The binder covered a largely nonpolar patch on thioredoxin from Deinococcus, formed by the loop bearing the active-site tryptophan and first cysteine, a neighboring loop containing methionine, serine and leucine, and one side of a short helix. The binder was a nanobody (VHH) of 113 residues, numbered here sequentially, as is the target, rather than by an antibody scheme.

Target sequence: MNMHRLNDITFAAGVAEGYTLVDFWAPWCAPCRLIGPVLEELAREYQGRISVAKLNVDESAATALRYRAMSLPTLILFKDGEPVRTTVGAQPKRNLKAMLDSELAQDAD

Starting nanobody: QVQLVESGGGLVQPGRSLRLSCAASGYPVILFVMAWYRQAPGKQRELVASIFFNGSTDYADSVKGRFTISRDNGKNTVYLQMNSLKPEDTAVYYCNVLGSDYWGQGTQVTVSS

Here is the predicted structure of the unmutated complex.
Amino acid sequence: MNMHRLNDITFAAGVAEGYTLVDFWAPWCAPCRLIGPVLEELAREYQGRISVAKLNVDESAATALRYRAMSLPTLILFKDGEPVRTTVGAQPKRNLKAMLDSELAQDAD
Amino acid sequence: QVQLVESGGGLVQPGRSLRLSCAASGYPVILFVMAWYRQAPGKQRELVASIFFNGSTDYADSVKGRFTISRDNGKNTVYLQMNSLKPEDTAVYYCNVLGSDYWGQGTQVTVSS
Repeated sequence: MNMHRLNDITFAAGVAEGYTLVDFWAPWCAPCRLIGPVLEELAREYQGRISVAKLNVDESAATALRYRAMSLPTLILFKDGEPVRTTVGAQPKRNLKAMLDSELAQDAD
Repeated sequence: QVQLVESGGGLVQPGRSLRLSCAASGYPVILFVMAWYRQAPGKQRELVASIFFNGSTDYADSVKGRFTISRDNGKNTVYLQMNSLKPEDTAVYYCNVLGSDYWGQGTQVTVSS
């Protein structure tokens, strides 16, 4: 199951409902490519609970600026169209899972 | 963590040029949206120029046409070329990641006769 690709035109609709983890990346960004497989794993593991998407900052500068993705890679978790968590740099899978599980637990209370 | 050191400031006469350097270590500058800011005595810090991941640039109206931001990824350095300097350009100049709240010491530029 591949991650959804977002751009400046599709972004608002793409994050409008539920949880969406967005990867702000570029093809030339080596640390971005290292976390790609981890994000594919998370997309499978959180299917039905969290959508995983990516946005190429070379093609979609306006969205990157709007959400202050000023370093690569940046991951932003959206809930119902609003950013709720941000990580910068390549993170181990366990750190990303902990962040996602923490947000899901808060929502379930 | 990226570490940034500004240099190249000095005292110059109006109409002259300076080039400021921002040497980075720890991480490649291309992974960041880089900016130059300045703060004159008694004024708030203002954004002067920025350079996006793809190399596109943006400038404050007060410096447009006179200042140029650039980067050399091989030297991991960002530059601000300042031409046709005016006394109003007198300030401490800082480089940073766009929108960052943490500031170094900067480099002083003084334009006076």

All structures and binding outcomes here were predicted, with no measurements behind them.

In the starting model, the nanobody's CDR1 lay along the target's loops. Binder I30, L31 and F32 touched target W28, C29 and S71, respectively, while binder L31 and V33 made backbone-to-backbone hydrogen bonds with target L72 and M70. CDR2 supplied two aromatic rings, F52 and F53, and L98 of CDR3 rested against target M70. Each round altered the nanobody's running best and was compared with it.

## Round 1: V33L and L98I

With V33L in CDR1 and L98I in CDR3, the design was predicted to bind worse than the start. L33 preserved valine's backbone hydrogen bond and packing with target M70, but I98 only grazed that methionine. Isoleucine branches closer to the backbone than leucine and may have fitted less well, although either substitution could have been responsible.

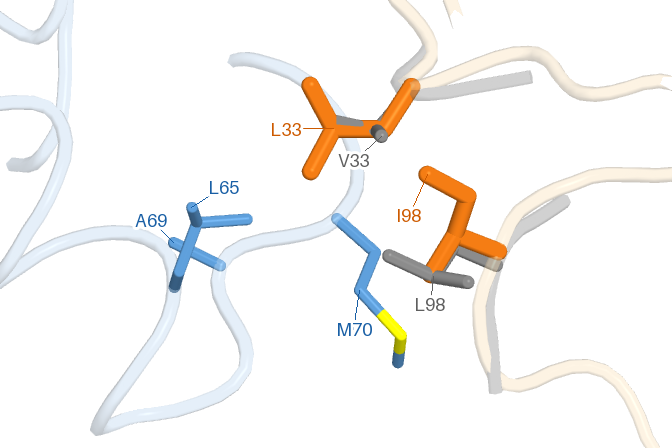
V33L and L98I beside target L65, A69 and M70, with old side chains in gray, new ones in orange and target residues in blue. These views use one predicted model apiece and draw its polar contacts as dashes; some don't hold up in repeat predictions, and the text doesn't count them.

## Round 2: F52Y

The CDR2 substitution F52Y underperformed in silico. Phenylalanine had lain against target V57, A61, A64 and L65, whereas tyrosine reached only L65. These nonpolar side chains offer a hydroxyl no partner, which probably made the patch a poor home for tyrosine.

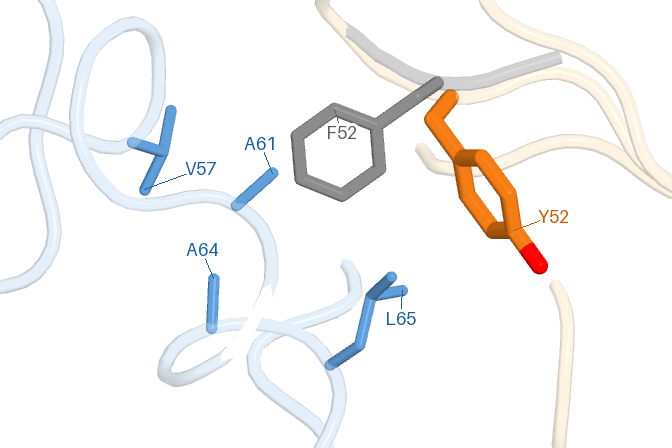
F52Y with target V57, A61, A64 and L65.

## Round 3: V33T and L98Q

Combining V33T with L98Q sent computed binding sharply down. Both original residues had touched target M70, and the variant could not be placed reliably on the target. Two polar groups beside a greasy methionine were a plausible cause, though their separate effects were unknown.

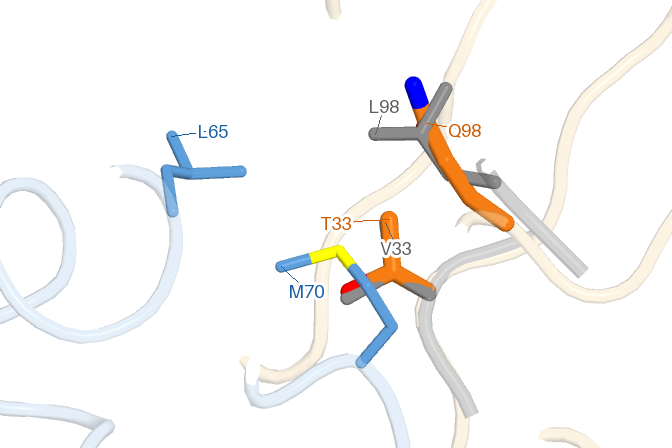
V33T and L98Q laid onto the earlier design's pose, with target L65 and M70.

## Round 4: F53Y

F53Y, in CDR2, ranked higher and became the running best. The ring kept its contacts with target W28, V57, M70, S71 and L72, and added hydrogen bonds to the backbone of A69, M70 and S71. Binder L31 also gained contact with target P31. The same hydroxyl had been unhelpful at position 52, but here it apparently found backbone partners without disturbing the ring's packing.

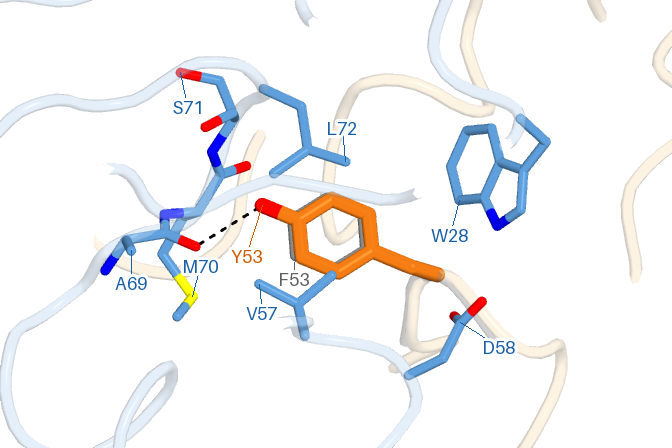
F53Y among target W28, V57, D58, A69, M70, S71 and L72.

## Round 5: V97W

Predicted affinity decreased greatly with V97W in CDR3. In the running best, valine touched target M70, while tryptophan made no lasting contact with the target. The large indole probably could not fit the space that valine had filled.

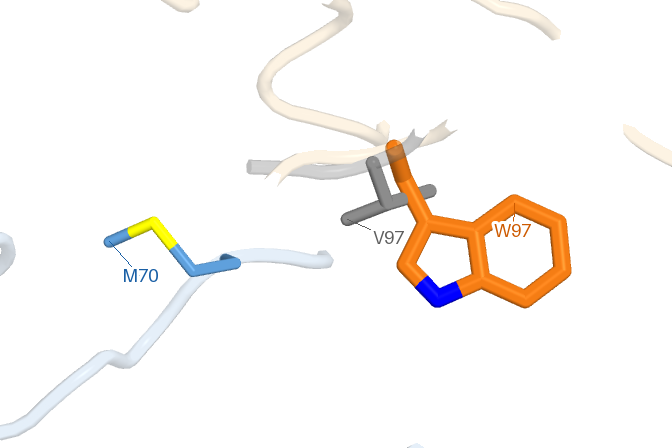
V97W near target M70.

## Round 6: F32Q and N54R

F32Q in CDR1 and N54R in CDR2 together left computed binding about the same, and the running best stood. Q32 added a hydrogen bond to the existing contact with target S71. R54 lay against target D58 and formed a salt bridge with it, where asparagine had scarcely reached. Binder Y27 and L31 gained contacts too, but binder F52 lost target L65 and binder Y53 lost its packing against S71. Gains and losses may have canceled.

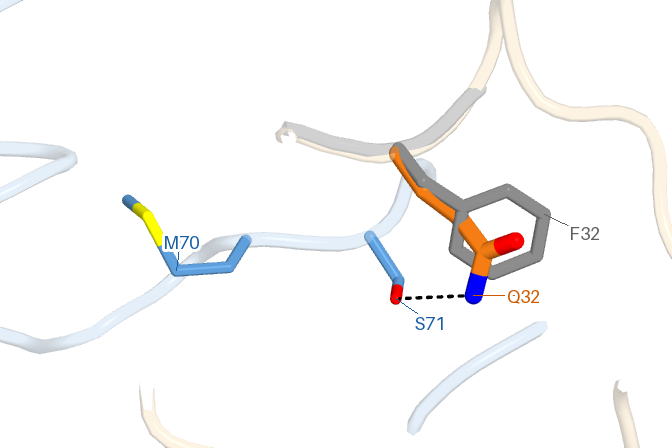
F32Q beside target M70 and S71.

## Round 7: Y53T

The Y53T variant ranked far lower. Tyrosine had spanned target W28, V57 and the A69 to L72 loop, and with threonine no dependable complex emerged. Threonine also has a hydroxyl, but presumably lacked both the reach to bond with that backbone and the bulk to fill the site.

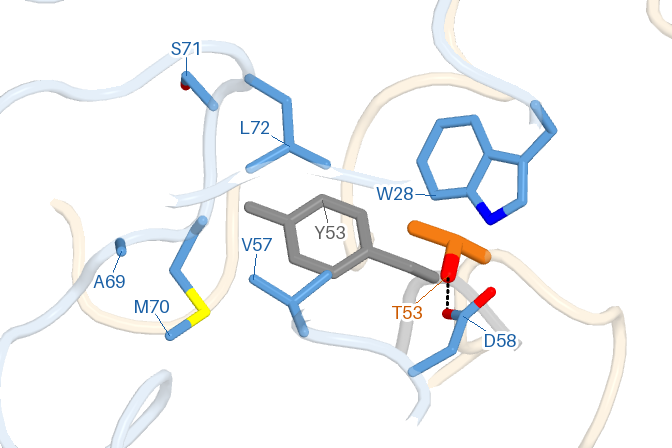
Y53T with target W28, V57, D58, A69, M70, S71 and L72.

## Round 8: F32Q

On its own, F32Q outperformed the running best in silico and was carried forward. Glutamine's amide could hydrogen-bond to target S71, which phenylalanine had only leaned against. Binder Y27 gained a hydrogen bond to the backbone of target L72, and binder L31 gained packing with W28 and L72.

The CDR2 losses of round 6 did not recur. The comparison suggested that N54R had offset the benefit of Q32 despite its salt bridge.

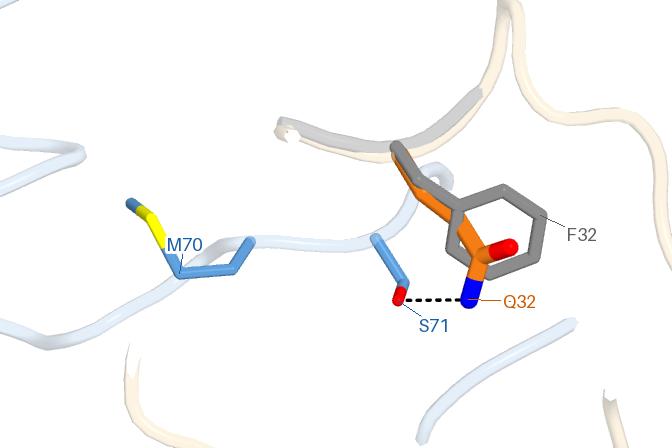
F32Q with target M70 and S71.

## Round 9: D58N and G99Y

D58N in CDR2 and G99Y in CDR3 increased predicted affinity, and both entered the running best. Binder position 58 had no persistent target contact before or after. Glycine 99 had only brushed target R68, whereas tyrosine lay against both R68 and M70, long side chains that suit an aromatic face. That packing was the more visible explanation, but removing the binder's negative charge at 58 could also have contributed.

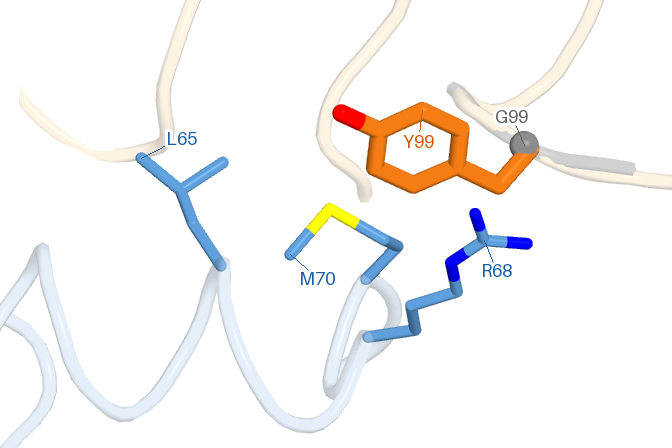
G99Y beside target L65, R68 and M70.

## Round 10: L31Y and Y99I

Computed binding went down with L31Y in CDR1 and Y99I in CDR3. Y31 retained contact with target W28, C29 and P31 and the backbone bond with L72, and it added a hydrogen bond to the backbone of A30. However, it no longer nestled against L72, and I99 kept target R68 but lost M70. Either loss of nonpolar contact might have outweighed the new bond.

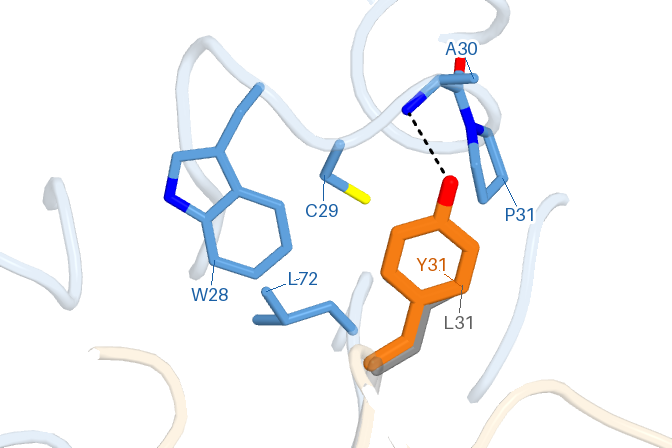
L31Y with target W28, C29, A30, P31 and L72.

## Round 11: L31P

L31P was predicted to bind far worse. Leucine had touched four target residues and paired its backbone with that of L72, but the proline variant had no trustworthy binding position. Proline lacks a backbone NH and restricts the chain's shape, so it may have disrupted both the pairing and the packing.

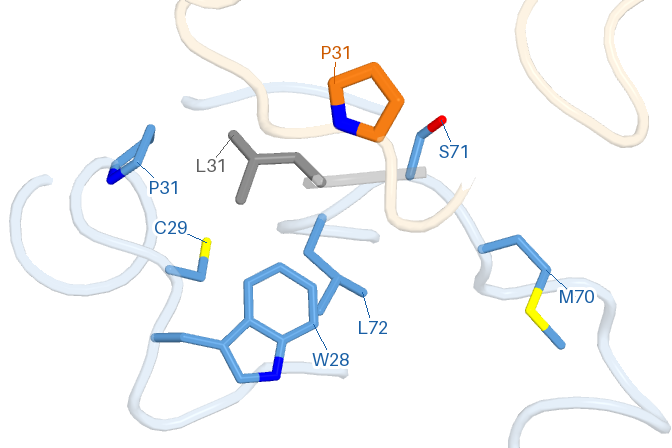
L31P with target W28, C29, P31, M70, S71 and L72.

## Round 12: Y53A and Y99V

Together, Y53A and Y99V underperformed badly in silico. The model could not settle on a complex without the two rings, which had covered target W28, V57, R68 and the M70 loop. Round 7 suggested that shrinking position 53 could have sufficed, leaving the cost of V99 uncertain.

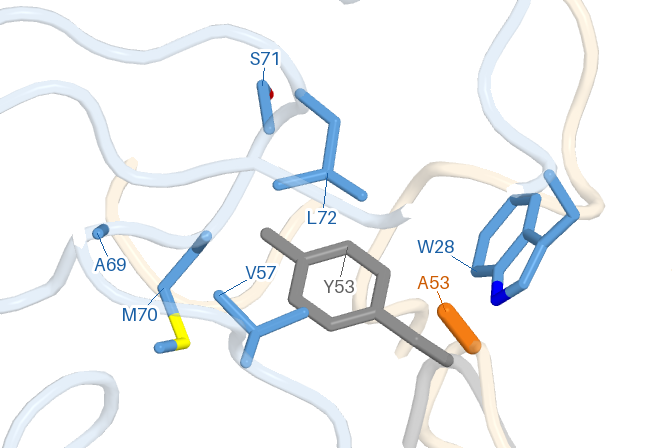
Y53A laid onto the earlier design's pose, with target W28, V57, A69, M70, S71 and L72.

## Round 13: V97S

With V97S, computed binding fell steeply. Serine did not maintain valine's contact with target M70, and binder Q32 lost its hydrogen bond to target S71. Since both a larger and a smaller, more polar residue had fared poorly, position 97 seemed to need a compact nonpolar group, perhaps partly to support CDR1.

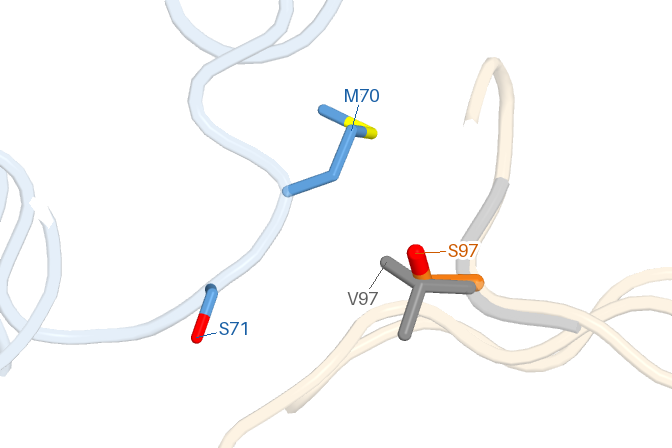
V97S near target M70 and S71.

## Round 14: F52L and Y99F

The pair F52L and Y99F ranked lower. Binder F52, which by now touched target A61 and L65, gave way to a leucine with no consistent target contact. F99 kept target R68 and M70 and added L65. Leucine's shorter reach toward the helix was a likely cause, but the missing hydroxyl at 99 could not be excluded.

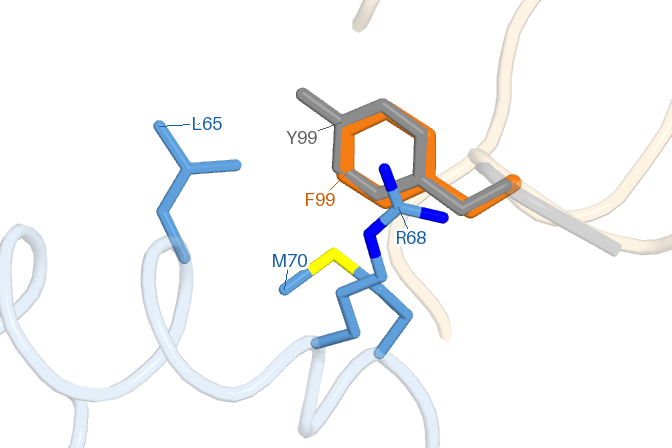
Y99F beside target L65, R68 and M70.

## Round 15: V33F

V33F caused a large decrease in predicted affinity. Phenylalanine retained the backbone bond and packing with target M70 and reached L65, while binder F52 lost its own contact with L65. The bigger side chain appeared to crowd a neighbor, so the new contact came at the expense of an old one.

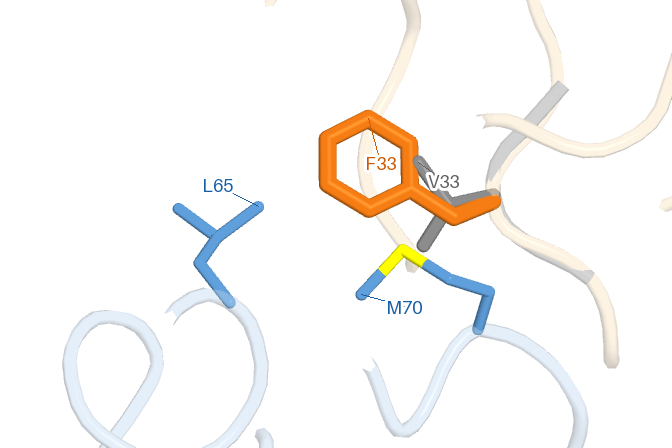
V33F with target L65 and M70.

## Round 16: V33Y

The design carrying V33Y ranked much lower than the running best. Valine had fitted against target M70, whereas tyrosine yielded no credible placement of the nanobody. As with phenylalanine, an aromatic ring was probably too large here.

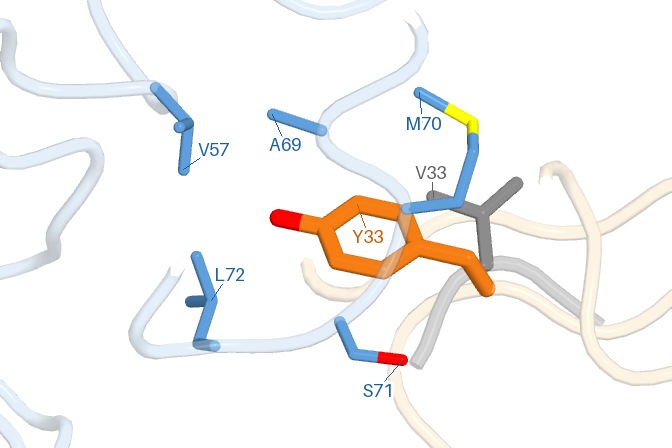
V33Y laid onto the earlier design's pose, with target V57, A69, M70, S71 and L72.

## Round 17: V33I and Y53F

V33I combined with Y53F was predicted to bind worse. I33 kept valine's interactions with target M70, though binder V97 lost touch with that residue. F53 preserved the ring's packing but gave up the hydrogen bonds to the backbone of target A69, M70 and S71. The loss agreed with round 4, although the extra bulk at 33 may have added to it.

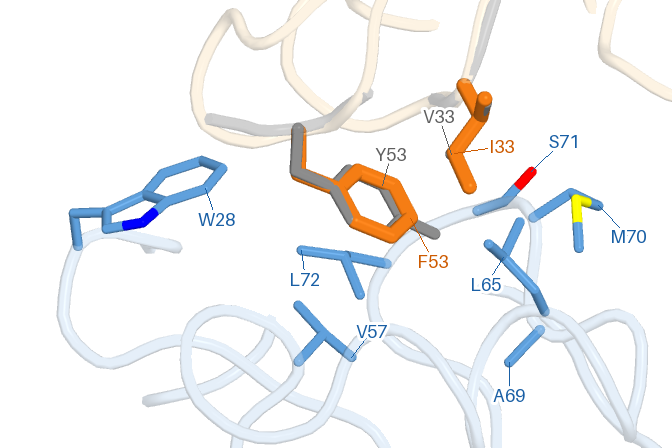
V33I and Y53F with target W28, V57, L65, A69, M70, S71 and L72.

## Round 18: L98Y

Computed binding dropped with L98Y. Tyrosine kept leucine's contact with target M70 and added L65, so the contacts did not explain the result. Touching more of the target was no guarantee of a better prediction.

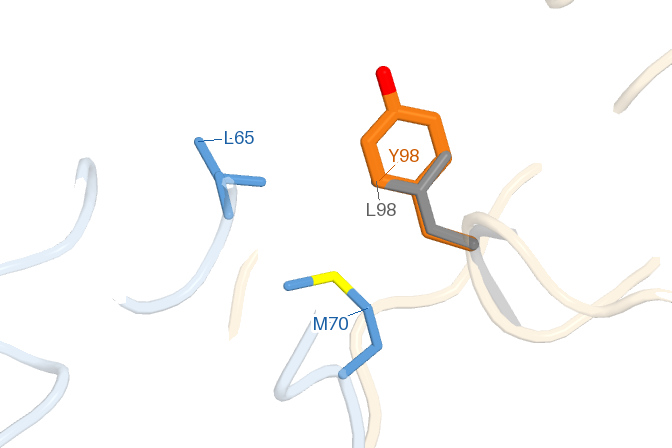
L98Y beside target L65 and M70.

## Round 19: L98I and Y99F

L98I and Y99F together underperformed by a wide margin in silico. I98 still touched target M70, and F99 still touched R68 and M70, leaving no clear structural explanation. Each substitution had appeared in an earlier lower-ranked pair, but neither was tested alone.

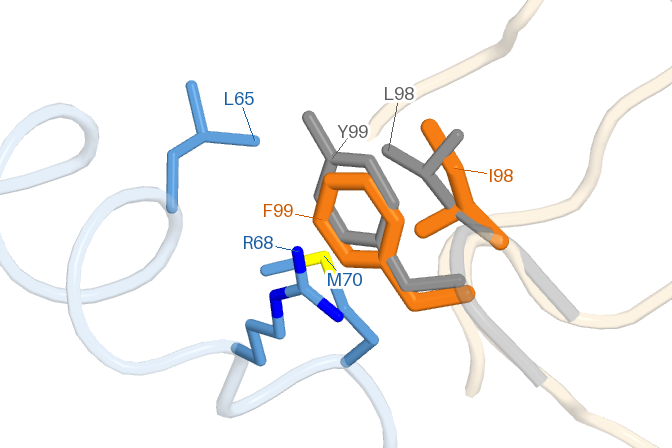
L98I and Y99F with target L65, R68 and M70.

## The final design

The overall best came from round 9 and carried F32Q, F53Y, D58N and G99Y. It was predicted to bind far better than the start, and its interface was modelled with confidence.

Final nanobody: QVQLVESGGGLVQPGRSLRLSCAASGYPVILQVMAWYRQAPGKQRELVASIFYNGSTNYADSVKGRFTISRDNGKNTVYLQMNSLKPEDTAVYYCNVLYSDYWGQGTQVTVSS

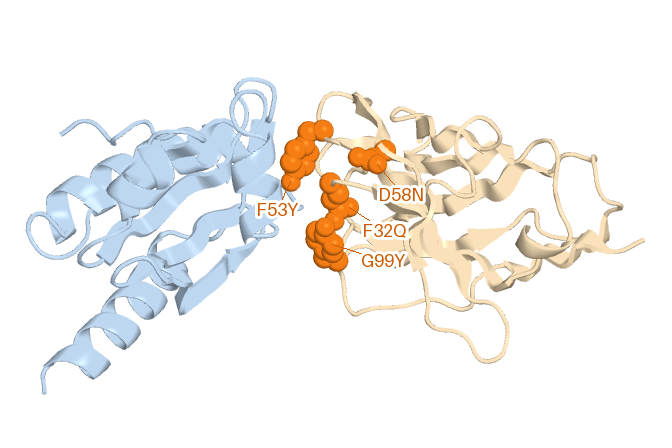
The whole final complex, with the target in pale blue, the binder in pale orange and side chains that differ from the start as orange spheres.

The predictions favored a binder that surrounded target M70 with nonpolar side chains while hydrogen-bonding to the backbone of its loop. Binder L31 and V33 supplied the backbone pairing, supported by a hydrogen bond from Y27, and the leucine also covered target W28, C29, P31 and L72. Position 53 called for tyrosine, with a ring for packing and a hydroxyl for the backbone, while position 32 suited a polar amide facing target S71.

Beside the target's helix, binder position 52 did best with phenylalanine. Around target M70, the favored residues were compact valines at binder positions 33 and 97 and leucine at 98. Tyrosine at 99 covered target R68 and M70, though its benefit was never separated from that of D58N.

The predictions argued against aromatic bulk at 33, 97 or 98, serine at 97, proline at 31, a hydroxyl on the ring at 52 and a small residue at 53. They also counseled against adding a contact, even a salt bridge, at the cost of packing already in place.